# Side-chain variants of a minibinder against a DUF7693 domain-containing protein

The site on this DUF7693 domain-containing protein posed a mixed chemical problem. Aromatic and aliphatic side chains lay among many aspartates and glutamates, so a binder had to cover nonpolar surface while accommodating charges that are costly to remove from water.

Target sequence: MIEDGVNSLTAREVSQVLREAVFGRSHMRKTGPQRWDEMFVGLFVIDIEGWRITIFNDCDELDYCERCESPDGRVWCFDSGDRYGTDPIALLSTWEHGMLESLLRSL

Starting binder sequence: NVVLTEAHRAEIIEAFEERVKHQERRARKQGLVPGRDPKEFEFTPEEKEEELRYVTQKYIERLLR

Backbone model:
């Protein structure tokens, strides 16, 4: 039986993973069959070098991060995080947000 | 001047429902504490009408791109 000991990820850690892709230092790919622009509304799952990040597509616009799983099994979930709603996407600058949205549309 | 088909309207309704679900969940996450009624965080019928208009407009803009 597995004891507890699963470490949580912080929103800051997740936002940094996203920034690495924004600055071209890591490779982002989609994991499902739908393109971002085909989905319109829904949860879109990406992979950044083993990090699995679920992002809400809100009418073709980048909204919030629902969940992230690190390669070593740590997890950040919107529902289990900071009650003030600190969200990894909200930690990005306006420019980084726009760049990430552009990357998502290109997948 | 876009003419919406039945399929387009069905997609709009599905998108609207998904958006409402996620937005209500976010509101509860940020404001629901012990002693508060979860229904306080649901959209009213008027708010839902506004959300549907928003989703419809965004959907049409997407079709025109």
């Amino acid at each position: 039986m597995i004891e507890d000991g699963v470490n949580s990820l912080t929103a800051r850690e997740v936002s940094q993973v996203l920034r690495e892709a924004v600055f071209g230092r890591s490779h982002m790919r989609k994991t499902g069959p739908q393109r971002w622009d085909e989905m319109f509304v829904g949860l879109f799952v990406i992979d950044i070098e083993g990090w699995r990040i679920t992002i809400f597509n809100d009418c073709d616009e980048l909204d919030y991060c629902e969940r992230c799983e690190s390669p070593d099994g740590r997890v950040w979930c919107f529902d289990s995080g900071d009650r003030y709603g600190t969200d990894p996407i909200a930690l990005l600058s306006t420019w980084e947000h726009g760049m990430l949205e552009s990357l998502l549309r290109s997948l | 001047n876009v003419v919406l088909t039945e399929a387009h309207r069905a997609e709009i309704i599905e998108a609207f429902e998904e958006r409402v679900k996620h937005q209500e969940r976010r509101a509860r996450k940020q404001g629901l504490v012990p002693g508060r009624d979860p229904k306080e965080f649901e959209f009213t019928p008027e708010e839902k009408e506004e959300e549907l208009r928003y989703v419809t407009q965004k959907y049409i803009e997407r079709l025109l791109r």

The 65-residue minibinder met the site with two helices. Helix 1 ran from target Phe40 and Val41 past Tyr64 to Phe78, and helix 2 lay beside Phe40. All structures, and every verdict on whether a mutation helped, harmed or left binding alone, came from computation rather than experiment. Each trial started from the best design so far and was compared with it, and only mutations that improved on it were carried forward.

## Trial 1: Y59F

With Y59F in helix 2, the design was expected to be about as strong a binder as the start. Phenylalanine lay against target Phe40 as tyrosine had, suggesting that the hydroxyl added little. Elsewhere, binder Gln23 gained a hydrogen bond to target Asp63.

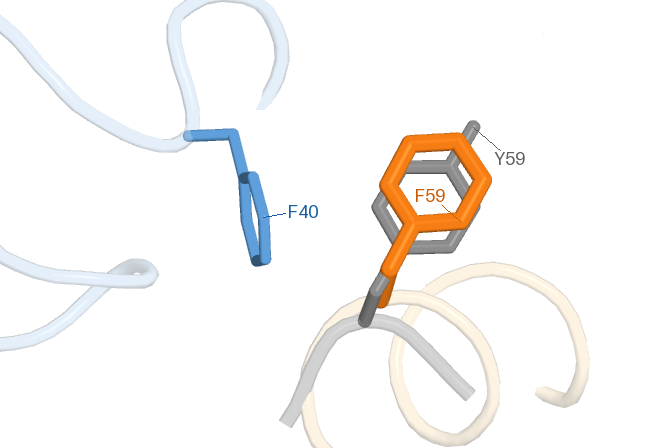
Y59F beside target Phe40, with the old side chain in gray, the new one in orange and the target in blue. Here and below, any dashes link polar atoms that lie close in one sampled model; a bond that most other predictions lack is treated as absent in the text.

## Trial 2: K58V

The helix 2 mutation K58V was expected to give a weaker binder. Lysine had touched target Phe40 and Cys59 and formed a salt bridge with Glu61, whereas valine kept only Phe40. A long chain with a charged tip probably suited this boundary between nonpolar and acidic surface better.

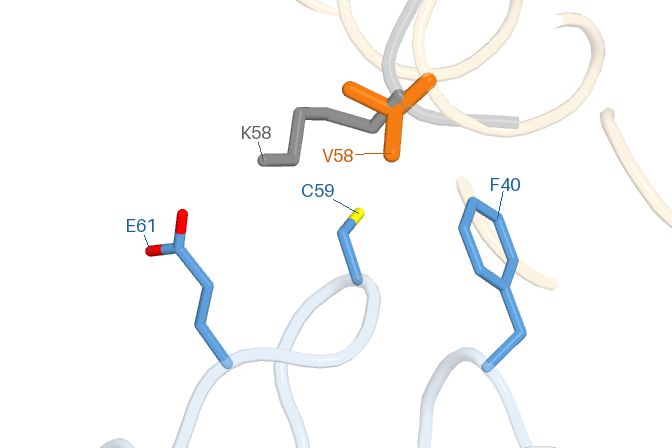
K58V with target Phe40, Cys59 and Glu61.

## Trial 3: K29M

K29M, in helix 1, left expected binding essentially unchanged. Lysine had rested on target Phe78 and donated hydrogen bonds to the backbone of Phe78, Gly81 and Asp82. Methionine gave up those bonds and packed against Phe78 and Asp79, apparently an even exchange.

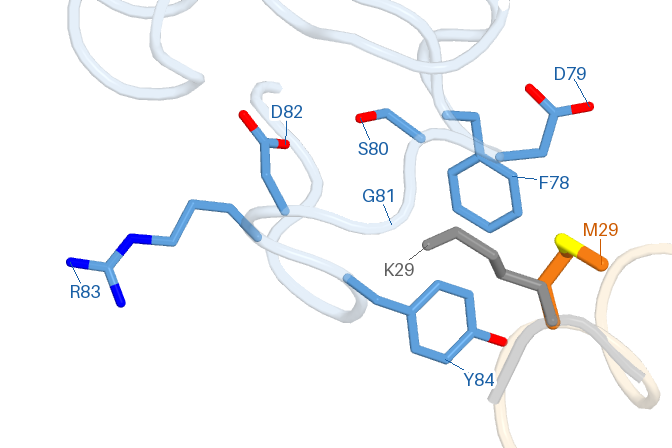
K29M beside the target loop from Phe78 to Tyr84.

## Trial 4: K58G and R62P

Together, K58G and R62P in helix 2 were expected to make a far weaker binder. The original residues had flanked target Phe40, with the lysine reaching Glu61 and the arginine the backbone of Asp37 and Glu38. The variant could not be placed reliably on the target. Glycine and proline both tend to destabilize helices, but their separate effects were unresolved.

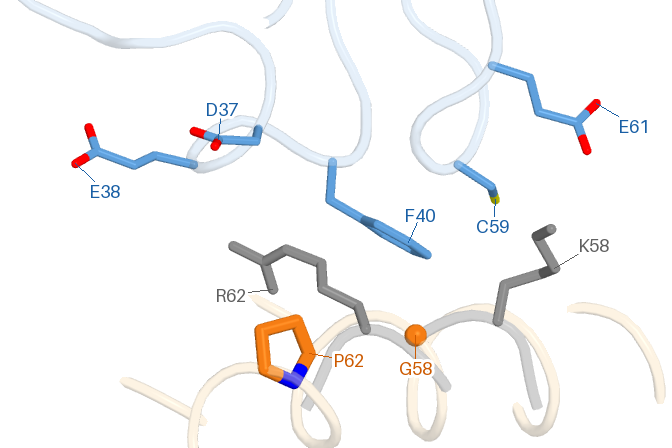
K58G and R62P with target Asp37, Glu38, Phe40, Cys59 and Glu61.

## Trial 5: Y59I and R62M

A weaker binder was expected from Y59I and R62M, both in helix 2. The new residues still touched target Phe40, and methionine added Cys59 and Asp60, but arginine's hydrogen bonds to the Asp37 and Glu38 backbone disappeared. Binder Ala15 and Lys58 also left Phe40 as binder Glu11 met it. Packing around that ring seemed disturbed, though neither mutation could be blamed alone.

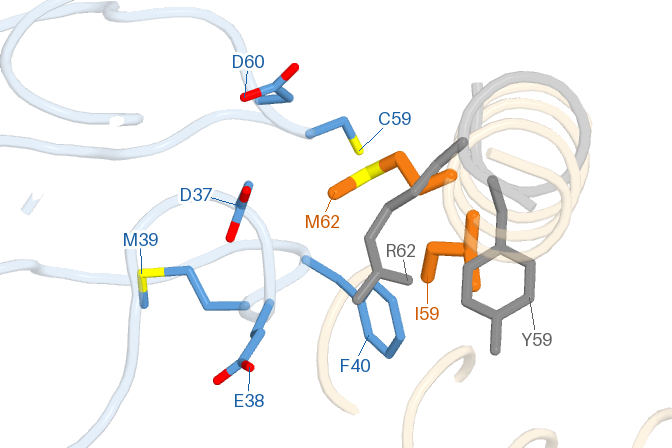
Y59I and R62M with target Asp37 to Phe40, Cys59 and Asp60.

## Trial 6: R25L

R25L in helix 1 was expected to yield a far stronger binder and was carried forward. Arginine had touched target Phe78, hydrogen-bonded to Tyr64 and formed salt bridges with Glu66 and Asp79. Leucine simply packed against Phe78 and Asp79. Exposed salt bridges often barely repay the cost of shedding water, so a compact nonpolar group may have fitted better beside the ring.

Elsewhere, binder Gln23 gained a hydrogen bond to target Asp63 and binder Arg62 a salt bridge with target Asp60, while binder Lys29 lost its bond to target Gly81.

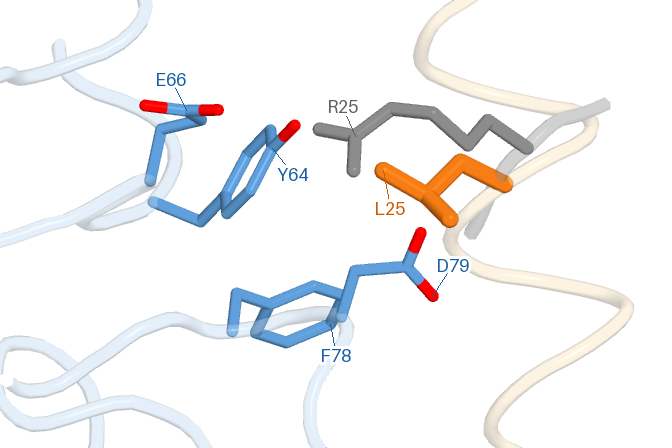
R25L with target Tyr64, Glu66, Phe78 and Asp79.

## Trial 7: K29R

Adding K29R to the Leu25 design was expected to give a comparable binder. Arginine kept lysine's contact with target Phe78 and added hydrogen bonds to the backbone of Phe78 and Asp82. As in trial 3, bonds from this position to the loop seemed to matter little.

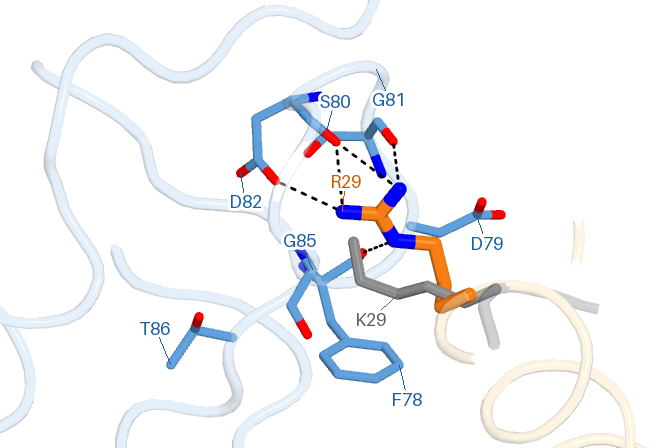
K29R with target Phe78 to Asp82, Gly85 and Thr86.

## Trial 8: E18R

The helix 1 variant E18R was expected to be a much weaker binder. Glutamate had leaned on target Val41, whereas arginine hydrogen-bonded to its backbone. Farther along the helix, binder His22 lost its packing against target Tyr64, Gln23 its bond to Asp63, and Leu25 its contact with Phe78. The longer side chain may have shifted the helix.

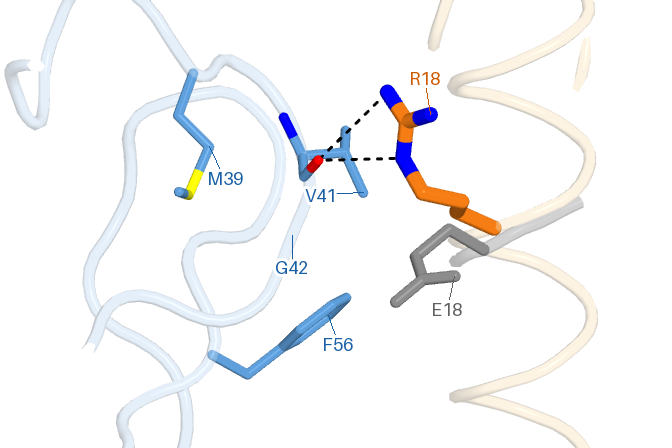
E18R with target Met39, Val41, Gly42 and Phe56.

## Trial 9: A15S

Little change in binding was expected from A15S in helix 1. Serine sat against target Phe40 and Val41 just as alanine had, and was presumably small enough to fit the same space.

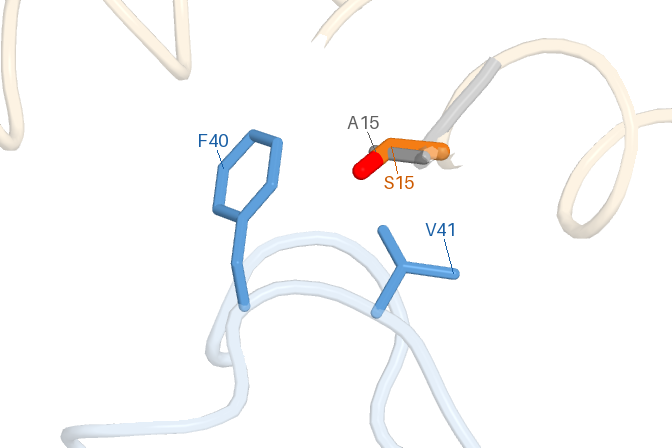
A15S with target Phe40 and Val41.

## Trial 10: H22Y

With H22Y in helix 1, a far weaker binder was expected. Histidine had packed against target Leu43, Phe56 and Tyr64 and hydrogen-bonded to Tyr64. Tyrosine retained only Leu43 and Phe56. Binder Leu25 also came away from target Phe78 and Asp79, and binder Arg62 lost its bridge to Asp60, although binder Gln30 reached Phe78. The larger ring probably could not reproduce histidine's geometry.

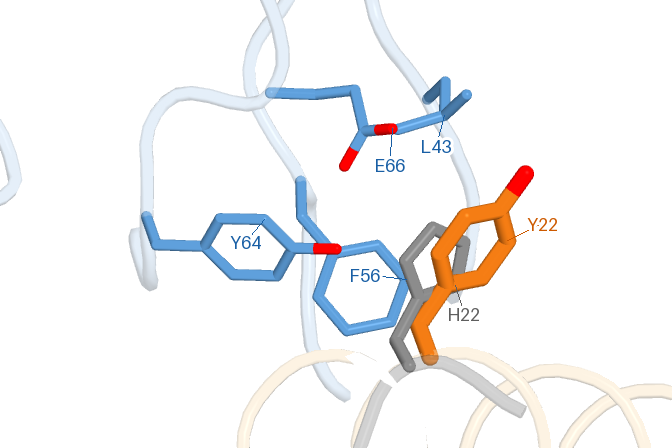
H22Y with target Leu43, Phe56, Tyr64 and Glu66.

## Trial 11: H22Q

H22Q was expected to produce a weaker binder. Glutamine kept target Leu43 and Phe56 but lost Tyr64, and binder Leu25 again left Phe78 and Asp79. New contacts from binder Lys29 to target Glu66 and from binder Gln30 to Phe78 did not compensate. Polarity alone apparently could not replace the imidazole ring.

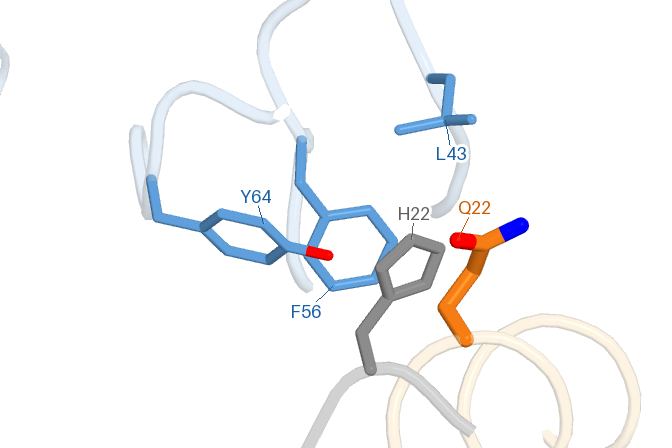
H22Q with target Leu43, Phe56 and Tyr64.

## Trial 12: E14R and Q30E

The helix 1 pair E14R and Q30E was expected to make a stronger binder, and both were kept. Neither original residue had touched the target consistently. Arg14 now hydrogen-bonded to the backbone of target Val41, while Glu30 remained without a regular partner. The new bond, or a positive charge near an acidic surface, may have helped, but neither mutation was tested alone.

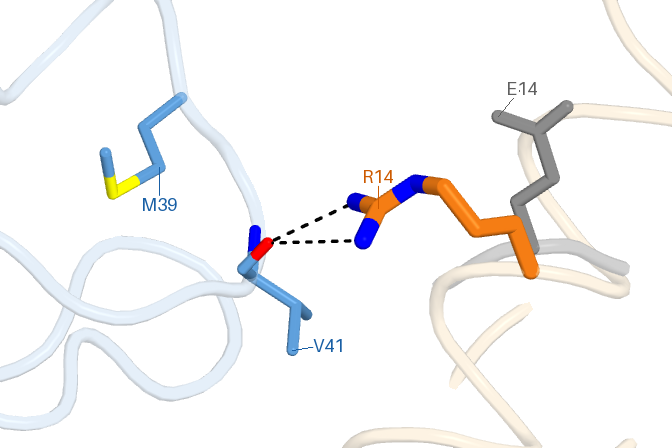
E14R with target Met39 and Val41.

## Trial 13: E18W

A much weaker binder was expected from E18W. Tryptophan extended glutamate's contact with target Val41 to Gly42, Leu43 and Phe56, while binder Arg26 stopped packing against target Asp63. These contacts did not readily explain so large a loss. Taken with E18R, the result suggested limited room for large side chains.

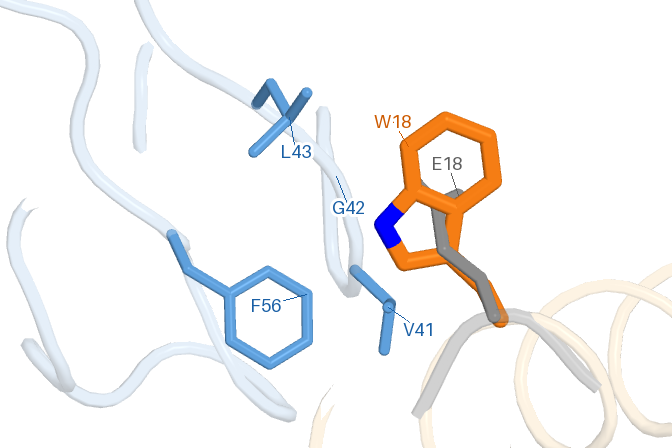
E18W with target Val41, Gly42, Leu43 and Phe56.

## Trial 14: E18I

The E18I variant was expected to bind about as well as the best design so far. Isoleucine kept target Val41 and added Phe56. Binder Tyr54 settled against target Cys59, while binder Arg14 lost its backbone bond to Val41. Position 18 thus seemed to depend more on moderate size than on negative charge.

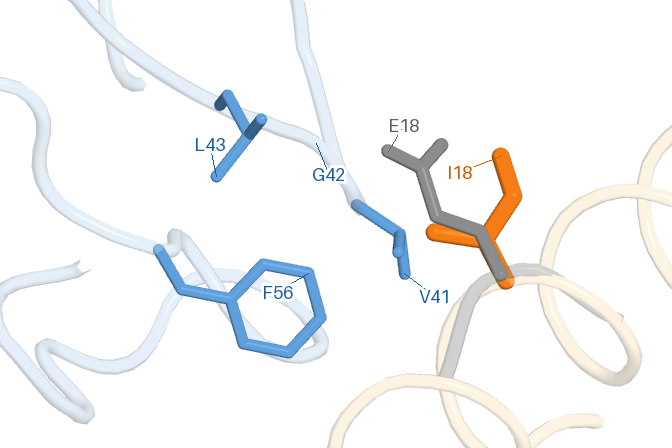
E18I with target Val41, Gly42, Leu43 and Phe56.

## Trial 15: R26W and Y54L

Combining R26W in helix 1 with Y54L in helix 2 was expected to give a weaker binder. Tryptophan kept target Tyr64 and Phe78 and reached Asp87, but forfeited arginine's salt bridge with Asp63. Leucine lost tyrosine's glancing contact with target Cys59. Binder Gln23 also lost its bonds to target Asp58 and Asp63, and binder Lys58 its bridge to Glu61. Poorer pairing with these acids was a plausible cause, though each mutation's share was unknown.

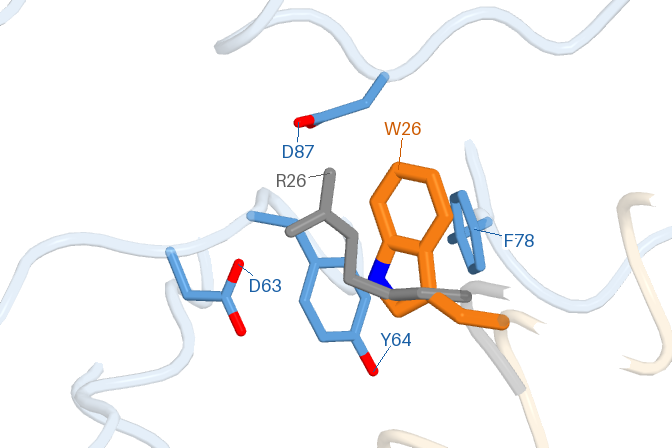
R26W with target Asp63, Tyr64, Phe78 and Asp87.

## Trial 16: R19K

R19K in helix 1 was expected to leave binding much as it was. Lysine preserved the packing and salt bridge with target Asp58, so either cation seemed adequate. The links from binder Gln23 to target Asp63 and from binder Lys58 to target Glu61 lapsed without evident cost.

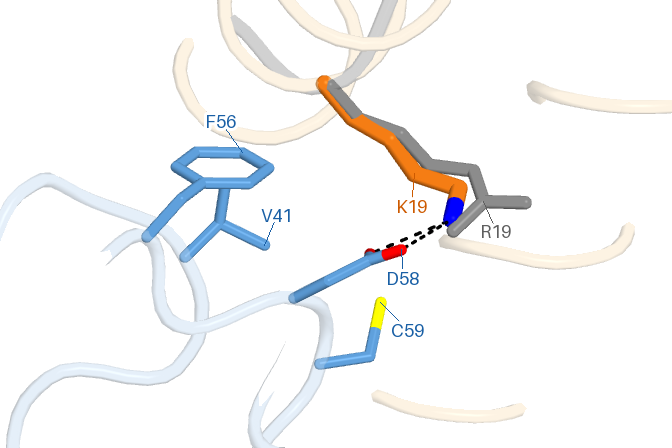
R19K with target Val41, Phe56, Asp58 and Cys59.

## Trial 17: R62Y

A binder of similar strength was expected from R62Y in helix 2. Tyrosine retained the contact with target Phe40 and the hydrogen bond to the Asp37 backbone. It lost the Glu38 bond and the Asp60 salt bridge but lay against Asp37 and Asp60. That packing, with a new bond from binder Arg65 to the Asp37 backbone, may have balanced the losses.

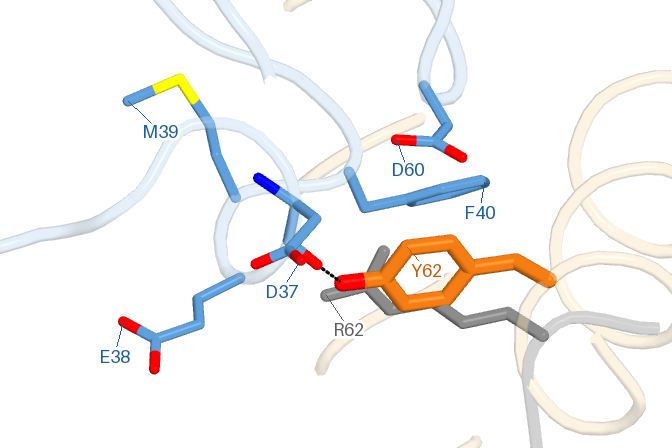
R62Y with target Asp37 to Phe40 and Asp60.

## Trial 18: E40N

E40N, in the loop between the binder's helices, was expected to give a stronger binder and was retained. Neither side chain made lasting contact with the target. Elsewhere, binder Lys29 gained packing and a salt bridge with target Asp79, and binder Glu30 met target Phe78. The benefit was presumably indirect, perhaps through altered loop shape or less repulsion from the acidic target.

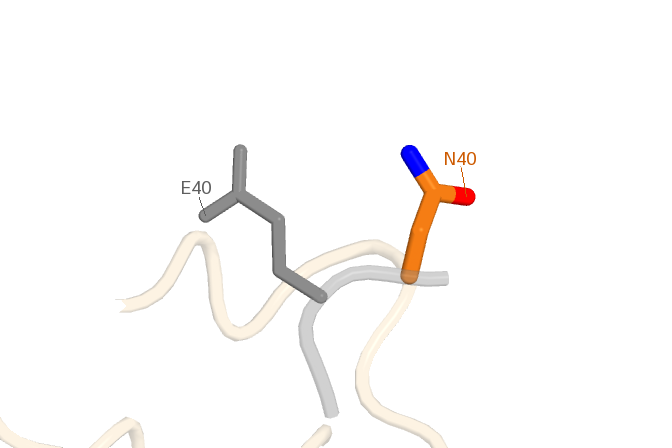
E40N, with the old binder laid onto the new pose and no target residue near enough to draw.

## Trial 19: A15W and V55W

With A15W in helix 1 and V55W in helix 2, the design was expected to be a far weaker binder. Both original residues had fitted against target Phe40, and alanine also touched Val41. No trustworthy bound arrangement emerged for the variant. Crowding was a likely cause, but it could not be assigned to either tryptophan.

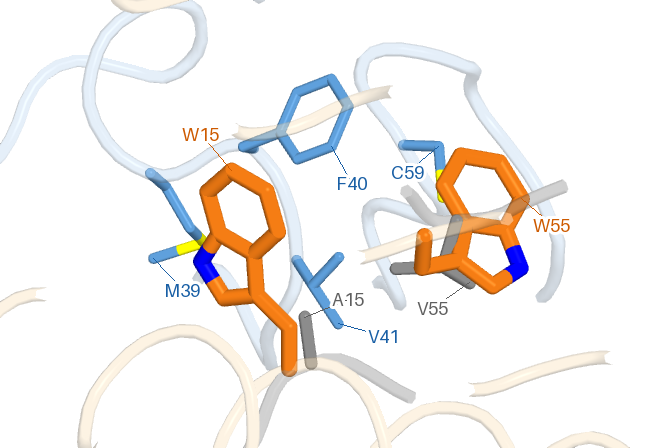
A15W and V55W with target Met39, Phe40, Val41 and Cys59.

## The final design and the target's preferences

The highest-ranked design carried E14R, R25L, Q30E and E40N and was expected to be a far stronger binder than the start.

Final binder sequence: NVVLTEAHRAEIIRAFEERVKHQELRARKEGLVPGRDPKNFEFTPEEKEEELRYVTQKYIERLLR

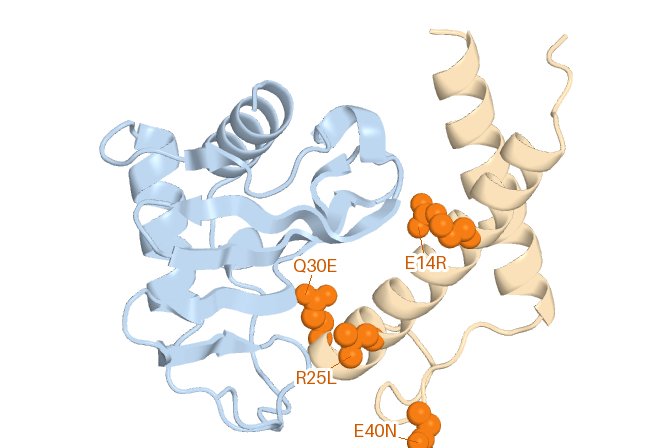
The final complex, with the target in pale blue, the binder in pale orange and side chains that differ from the start as orange spheres.

On binder helix 1, the predictions favored histidine at position 22, against target Leu43, Phe56 and Tyr64, and leucine over arginine at 25, beside Phe78. They accepted a small residue at 15, a medium-sized one at 18, either arginine or lysine at 19 facing target Asp58, and several long side chains at 29. Arginine at binder positions 14 and 26 had support only from paired mutations.

On helix 2, which gathered around target Phe40, the predictions favored lysine over valine at 58 and accepted tyrosine or phenylalanine at 59 and arginine or tyrosine at 62. In the binder's loop, they preferred neutral asparagine to glutamate at 40.

They argued against replacing binder His22, placing arginine or tryptophan at 18, pairing tryptophans at 15 and 55, and putting glycine and proline together into helix 2. Overall, they favored closely fitting side chains on the target's nonpolar patches, with positive groups reaching the acids around them.